Scientist: The target is the Mrr-like N-terminal domain-containing restriction system protein from Pandoraea apista.

Target sequence: MSYAELDAAILKSVSGGYVTYSYLISKHGRLADSLAKPDYVGERNGWRLIDRRLQALRKRGEITFSRKEGWTIAASQAAEERKS

Starting nanobody, numbered sequentially along the chain: QVQLVESGGGLVQAGGSLRLSCAASGRTSSIDLMGWFRQAQGKEREFVATIFMFGNITYYTNSVKGRFTISRDDATNTVYLQMNSLKPEDTAIYYCAAVYIMERLDPGDPDYYDYWGQGTQVTVSS

Structure prediction before any mutation:
Amino acid sequence: MSYAELDAAILKSVSGGYVTYSYLISKHGRLADSLAKPDYVGERNGWRLIDRRLQALRKRGEITFSRKEGWTIAASQAAEERKS
Amino acid sequence: QVQLVESGGGLVQAGGSLRLSCAASGRTSSIDLMGWFRQAQGKEREFVATIFMFGNITYYTNSVKGRFTISRDDATNTVYLQMNSLKPEDTAIYYCAAVYIMERLDPGDPDYYDYWGQGTQVTVSS
């Protein structure tokens, strides 16, 4: 099972600026539901999966969080993209 | 940039009901969560209920499950707390709170809430 498609979709959403958690859920919730394991009542909680991917991407240094503006590409990654 | 205005508090007899309202104004499109906390005299502020602004996802503290219902009206950016079967132990100042930009999934921790109302007193007499 691979989260690469979801991670790429999240990275694309944040590459143009800051986005909120609610925006990411609204944009990627359907894809995340398709990848999420059912819970004990059979519900696929894609919003929980998106939370886990956000924390993983941040831990890897690919995205960063601002309390005022939300999620975006980490500064070192954004700087490399602008040089291109 | 977000203002929260509570209403609906008051004095009620045990077993009675009240409905609290919290109207949000300002830059409300970035609110990820809204919820209710309460603080009884001499005690720490405690979590009551929260609702995610992106679905039908709600959380309640155990002592209010089955008695309190949190809901929202997206057209008016208003969150409600319907409180039924009230007990004297429910007496407290009730605060509306909002998470403007959510960093992680922890709706019960007051440290993650960015905006707070001024509170409304609920008093339940025996």

Colleague: All the structures and binding outcomes we discuss are computed, and none is measured.

Scientist: Is binding preserved, improved or reduced with alanine in place of the binder's Ser30?

Colleague: Preserved, by prediction. This removes a hydroxyl from CDR1, but neither version settles into a reliable position on the target, so there are no contacts to compare. The starting design remains the reference, the best so far.

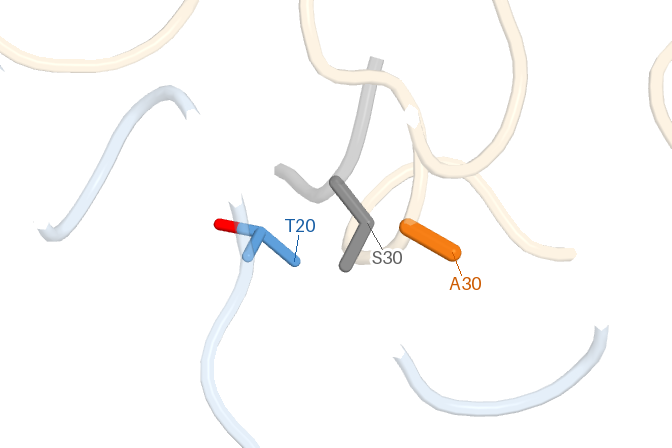
Alanine in place of Ser30 near target Thr20, with the old side chain gray, the new one orange and target residues blue. Only one of the repeated predictions is pictured each time, with dashes for its possible hydrogen bonds; only those that persist from model to model count as bonds in the text.

Scientist: Is histidine in place of Asp32, also in CDR1, harmful or helpful?

Colleague: Harmful, the predictions say. A small acid becomes a larger, mostly neutral ring, but with docking still uncertain, no contact accounts for the loss.

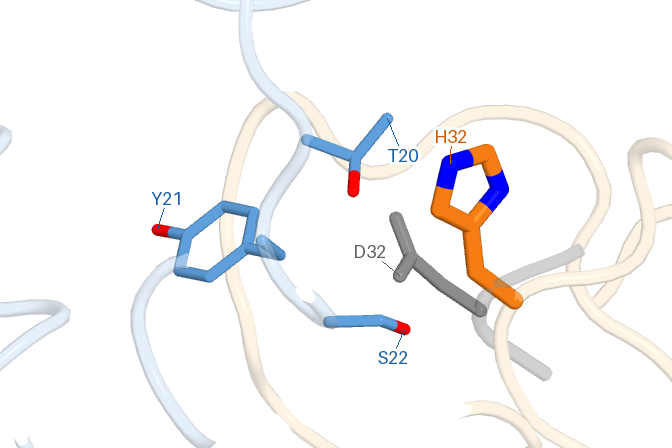
Histidine in place of Asp32, with target Thr20, Tyr21 and Ser22.

Scientist: Could lysine in place of Asp32, with glutamate in place of Tyr112 in CDR3, cost the binder some grip?

Colleague: No, the predicted grip stays about as before. The charge changes run in opposite directions, and we can't tell whether each is harmless or one offsets the other. This candidate has no dependable placement either.

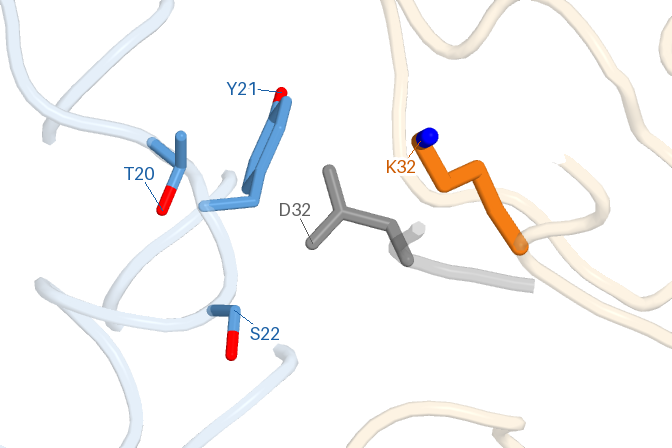
Lysine in place of Asp32, with target Thr20, Tyr21 and Ser22.

Scientist: With phenylalanine in place of Ile101 and glycine in place of Leu105, does it bind more or less avidly?

Colleague: Apparently neither; modelled binding looks unchanged. CDR3 gains a ring at one position and loses a side chain at another, and the binding arrangement stays unresolved.

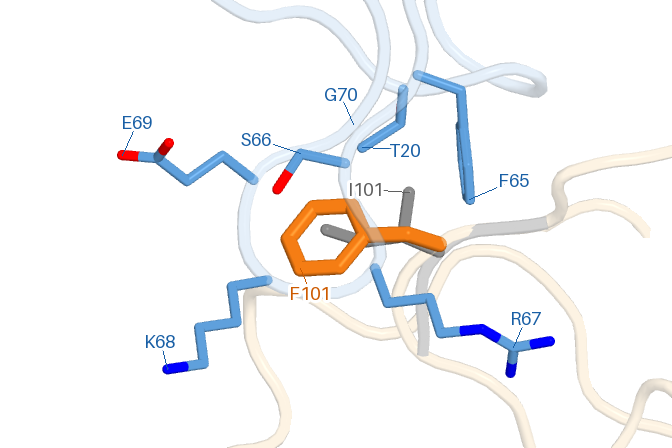
Phenylalanine in place of Ile101, with target Thr20 and the stretch from Phe65 to Gly70.

Scientist: What happens with threonine in place of both Asp32 and Arg104?

Colleague: Predicted binding gets weaker. CDR1 loses a negative charge and CDR3 a positive one. Without a trustworthy complex, I can't assign the loss to either.

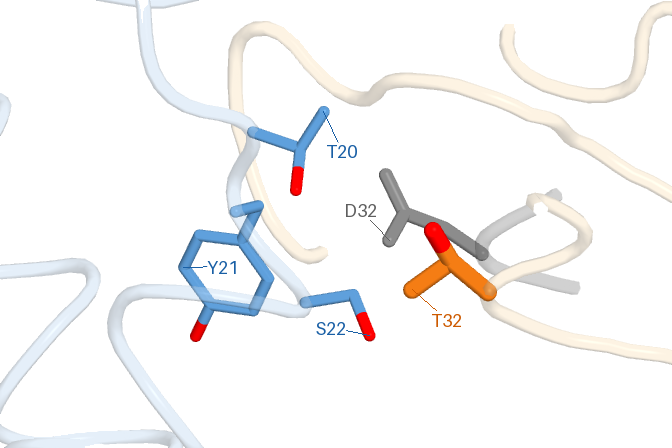
Threonine in place of Asp32, with target Thr20, Tyr21 and Ser22.

Scientist: Does phenylalanine in place of Met102 preserve, improve or reduce binding?

Colleague: It reduces it in the model. A flexible hydrophobic side chain in CDR3 becomes a rigid one, though neither version docks clearly enough to show why that matters.

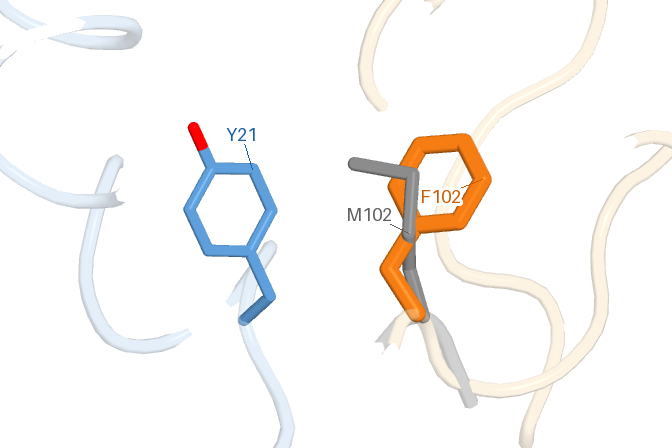
Phenylalanine in place of Met102, with target Tyr21.

Scientist: Does histidine in place of Leu105 harm or help the complex?

Colleague: Neither; it is computed to be roughly neutral. A more polar side chain here leaves the binder's placement in doubt.

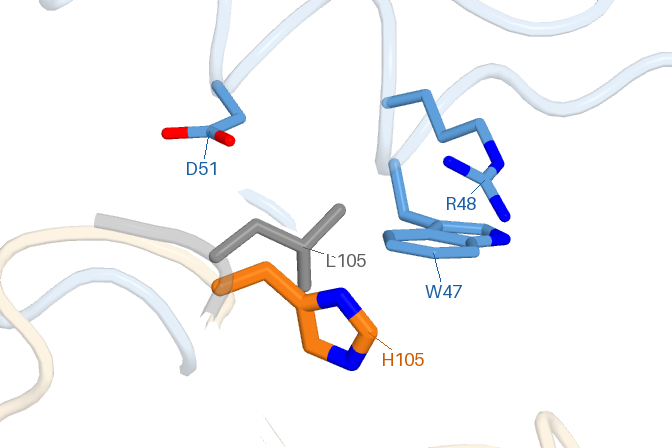
Histidine in place of Leu105, with target Trp47, Arg48 and Asp51.

Scientist: Could aspartate in place of Arg104, with tryptophan in place of Leu105, loosen the grip?

Colleague: Yes, the predicted grip loosens. A charge reversal arrives beside a very bulky ring, and either could be responsible, since there are no reliable contacts to inspect. The starting design is still the reference.

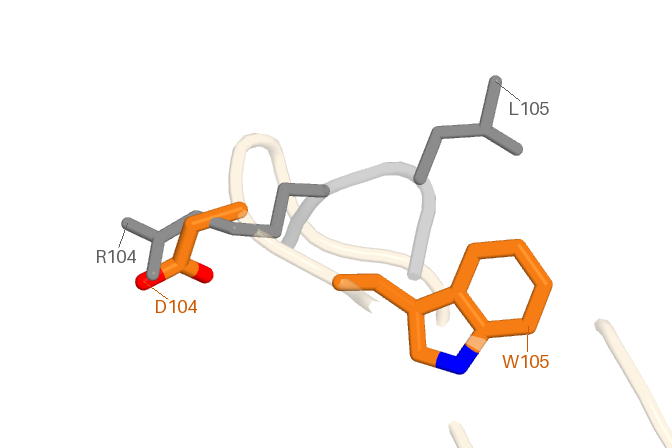
Aspartate in place of Arg104 and tryptophan in place of Leu105, with the old binder laid onto the new pose.

Scientist: With arginine in place of Met102, is binding more or less avid?

Colleague: More avid, the model suggests, and this candidate becomes the reference. The binder now takes up a defined position, with Arg102 lying against target Arg67. Arginines can stack despite their like charges, but that pairing is a poor explanation for the gain. What we do get is an interface to read.

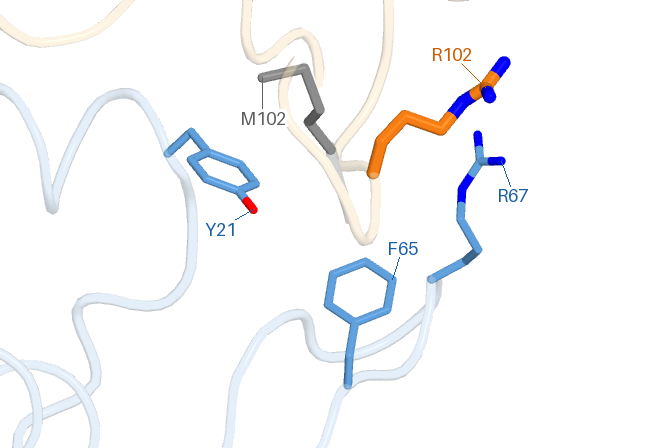
Arginine in place of Met102, with target Tyr21, Phe65 and Arg67.

Scientist: On that new reference, what happens with asparagine in place of Asp32?

Colleague: Binding is predicted to weaken. The binder's Asp32 rests against target Tyr21 and hydrogen-bonds to the Ser22 side chain and the backbone of both residues. With asparagine, the defined placement disappears. The shapes are similar, so the carboxylate may matter as a hydrogen-bond acceptor. That fits the losses with histidine and threonine, although the lysine candidate, with another substitution and no clear docking, held level.

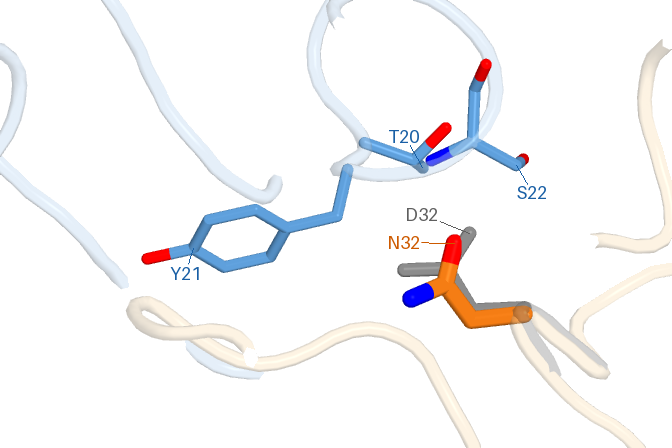
Asparagine in place of Asp32, laid onto the reference pose beside target Thr20, Tyr21 and Ser22.

Scientist: Is binding preserved, improved or reduced by glutamine in place of Asp114 in CDR3?

Colleague: Preserved, as computed. Asp114 forms a salt bridge with target Arg67, whereas glutamine finds no lasting partner. The binder's Arg102 also leaves Arg67, while its Asp32 and Met53 gain backbone hydrogen bonds to target Ser22. Those shifts may offset the lost bridge. The reference keeps Asp114.

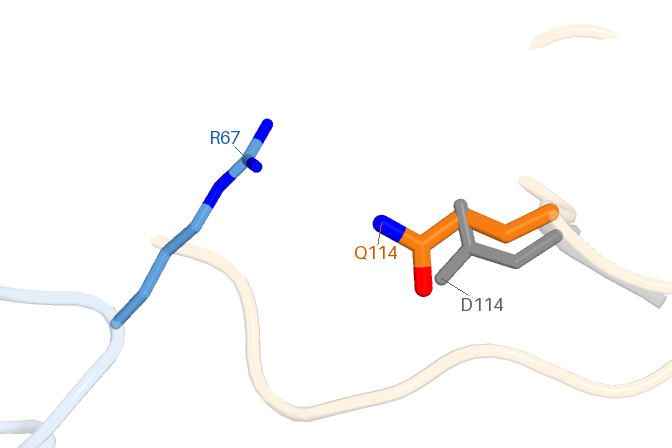
Glutamine in place of Asp114, with target Arg67.

Scientist: Is arginine in place of Leu105 harmful or helpful?

Colleague: Very harmful, by prediction. The binder's leucine nestles against target Tyr21, Trp47 and Asp51, and with arginine there is no longer a credible docking. Asp51 might seem an inviting partner, but the side chain may be too long for this spot, and target Arg48 nearby could repel it.

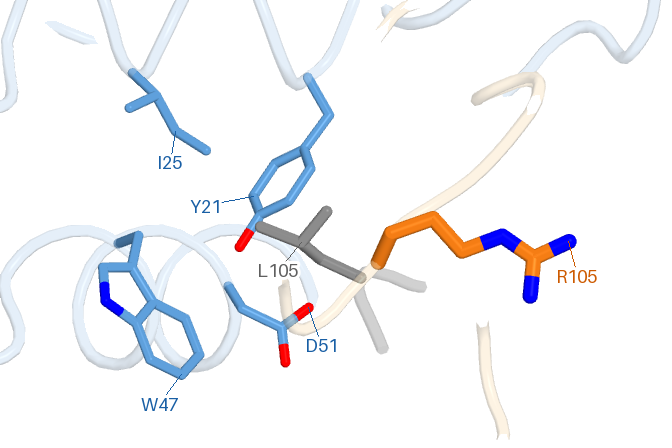
Arginine in place of Leu105, with target Tyr21, Ile25, Trp47 and Asp51.

Scientist: Could serine in place of Glu103, in CDR3, cost some grip?

Colleague: No, the modelled grip tightens, and this becomes the reference. Glu103 has a salt bridge to target Arg58 and leans on Phe65. Serine gives up the bridge, keeps the backbone hydrogen bonds to target Tyr21 and Gln55, and sits against Phe65 and Trp71. A small, uncharged side chain probably suits those rings better.

Elsewhere, the binder's Asp32 gains a hydrogen bond to target Thr20, and its Phe54 a backbone one to Ser22. Asp32 stops resting against Tyr21, as does Arg102 against Arg67.

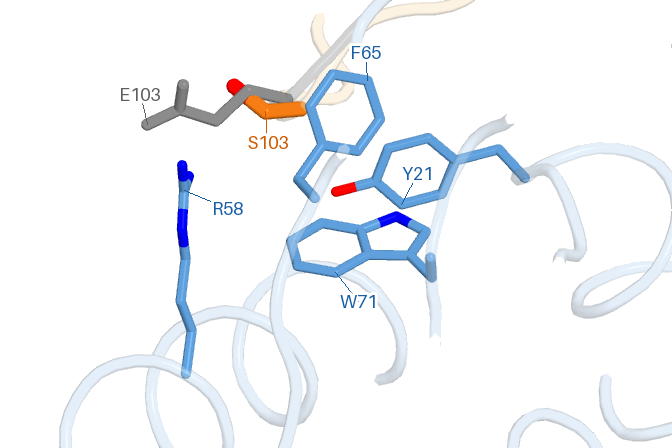
Serine in place of Glu103, with target Tyr21, Arg58, Phe65 and Trp71.

Scientist: With asparagine in place of Leu105, does it bind more or less avidly?

Colleague: More avidly, it seems from the model, so we carry it forward. Asparagine keeps the contact with target Tyr21 and the backbone hydrogen bond to Asp51, but gives up leucine's packing against Trp47 and Asp51. The binder's Leu33 and Phe52 now meet Tyr21, and its Asp106 forms a salt bridge with target Arg48, though Ser103 loses its backbone bond to Tyr21.

A compact polar residue may let the neighbours settle closer. That is consistent with glycine and histidine being tolerated and the arginine and tryptophan candidates faring worse, though only arginine was judged against a clearly docked reference.

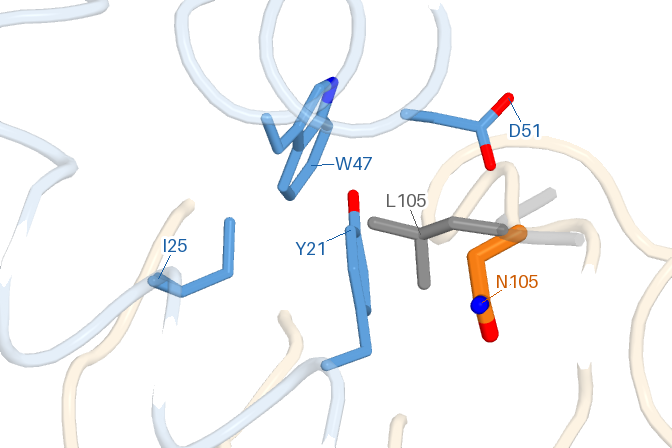
Asparagine in place of Leu105, with target Tyr21, Ile25, Trp47 and Asp51.

Scientist: What happens if we go with tyrosine in place of Leu33?

Colleague: Predicted binding gets much weaker. This CDR1 leucine touches target Tyr21, and with tyrosine the binder loses its settled position. The larger, stiffer side chain probably crowds a close fit.

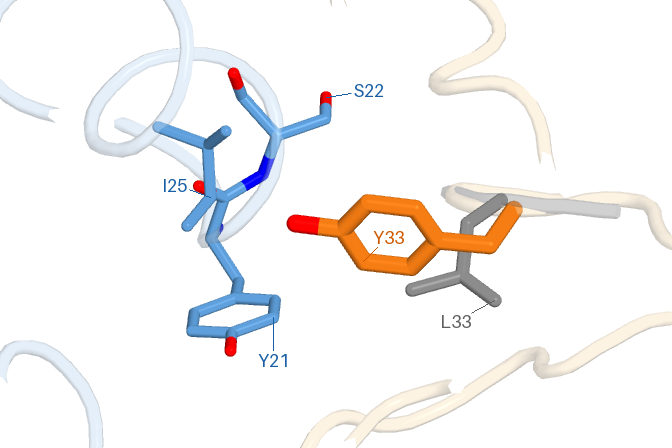
Tyrosine in place of Leu33, laid onto the reference pose beside target Tyr21, Ser22 and Ile25.

Scientist: Is binding preserved, improved or reduced with isoleucine in place of Tyr59 and tyrosine in place of Gly108?

Colleague: Improved, by prediction, and both enter the reference. In CDR2, isoleucine maintains the contact Tyr59 has with target Trp47. In CDR3, Gly108 only grazes that tryptophan, while tyrosine lies against it. Covering more of the hydrophobic ring could explain the gain, but neither substitution appears alone, so the credit belongs to the pair.

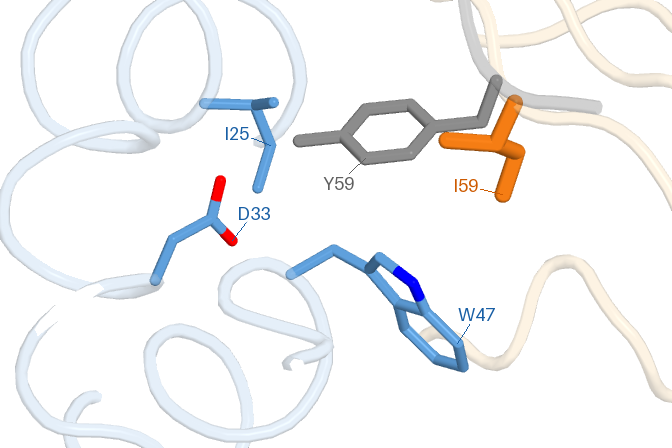
Isoleucine in place of Tyr59, with target Ile25, Asp33 and Trp47.

Scientist: Is leucine in place of Pro107 harmful or helpful?

Colleague: Severely harmful, the model says. This CDR3 proline also rests on target Trp47, and with leucine the docking becomes unreliable. Both are hydrophobic, so proline's compact ring or its restraint on the backbone is probably what counts.

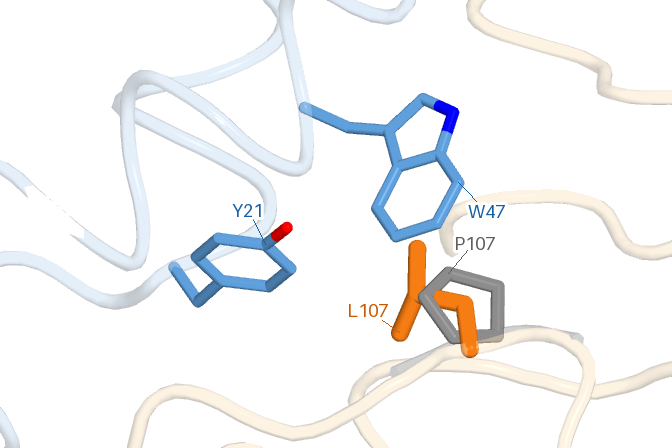
Leucine in place of Pro107, laid onto the reference pose beside target Tyr21 and Trp47.

Scientist: Could tyrosine in place of Asp106 cost the binder some grip?

Colleague: Yes, the predicted grip loosens sharply. The salt bridge with target Arg48 goes, and tyrosine makes no stable contact in return. The binder's Asp32 also loses its bond to the target's Tyr21 backbone, and its Phe54 comes away from Ser26. This charge pair may help seat the whole binder.

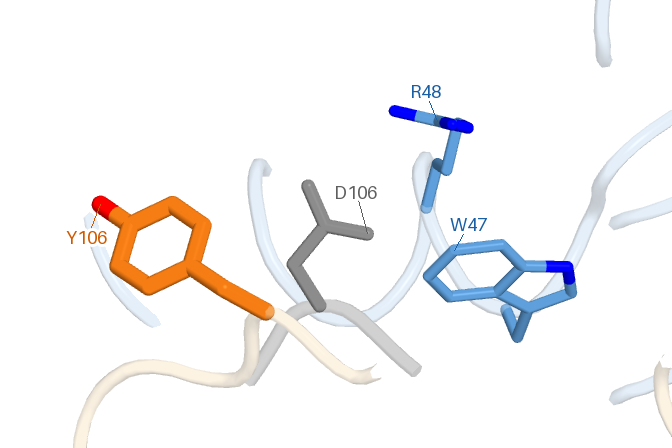
Tyrosine in place of Asp106, with target Trp47 and Arg48.

Scientist: With lysine in place of Val99, is binding more or less avid?

Colleague: Less avid, as modelled. Neither residue at this CDR3 position keeps contact with the target, so the effect is probably indirect. The binder's Asn105 gains a hydrogen bond to target Asp51, but its Asp32 loses the bond to Thr20 and its close fit against Ser22, and its Arg102 approaches the like-charged target Arg67. Valine stays.

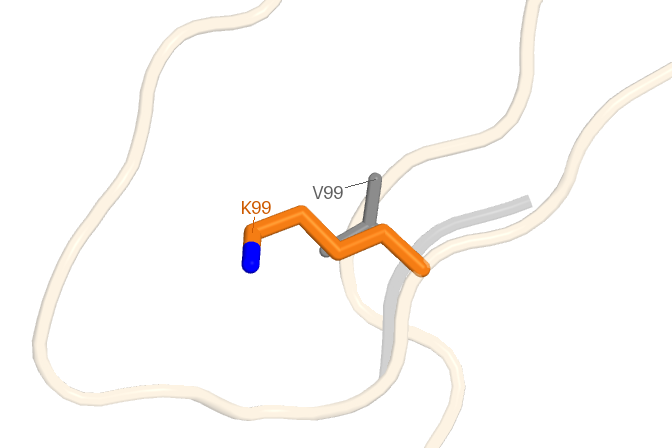
Lysine in place of Val99, with no target residue close enough to be drawn.

Scientist: Which design comes out best overall?

Colleague: The one carrying Ile59, Arg102, Ser103, Asn105 and Tyr108. It is predicted to bind far better than the start, with a confidently modelled interface.

Its sequence is: QVQLVESGGGLVQAGGSLRLSCAASGRTSSIDLMGWFRQAQGKEREFVATIFMFGNITIYTNSVKGRFTISRDDATNTVYLQMNSLKPEDTAIYYCAAVYIRSRNDPYDPDYYDYWGQGTQVTVSS

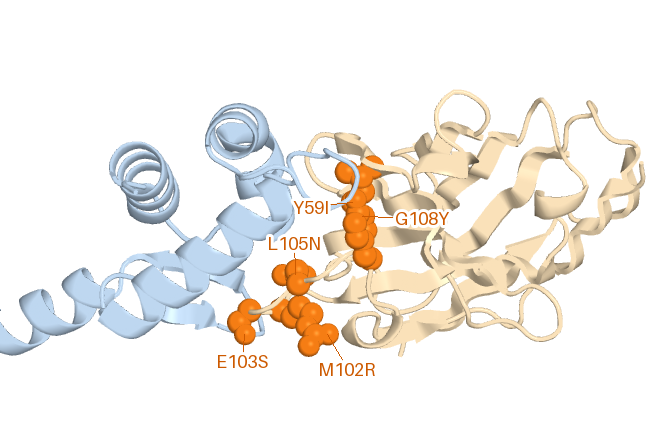
The final complex, with the target pale blue, the binder pale orange and side chains that differ from the start as orange spheres.

Scientist: So what does this target want from a binder?

Colleague: The predictions favor hydrophobic cover for target Trp47, supplied by the binder's Phe52, Ile59, Pro107 and Tyr108. Phe52 also meets target Tyr21, Ser22 and Ile25, with binder Ile57 against Ile25 and binder Phe54 against Ser22, Tyr23 and Ser26. Beside that patch, they favor aspartate at binder position 32, hydrogen-bonding to the target's Thr20 to Ser22 stretch.

In CDR3 they favor compact polar residues. Ser103 fits against target Phe65 and Trp71 and hydrogen-bonds to Gln55 and Arg58, while Asn105 meets target Tyr21 and Asp51. The binder's Ile101 adds cover for Thr20 and Phe65. Arginine is favored at 102, though it has no steady contact in the final complex to explain why.

Among the charge pairs, binder Asp106 with target Arg48 has the clearest support. Binder Arg104 pairs with Asp51, and framework Lys65 with target Glu43, but neither is tested alone. The bridges from binder positions 103 and 114 look dispensable.

The predictions argue against removing the acid at binder position 32 or 106, replacing Pro107 with leucine, putting a bulky ring at 33, or placing a long positive side chain at 99 or 105.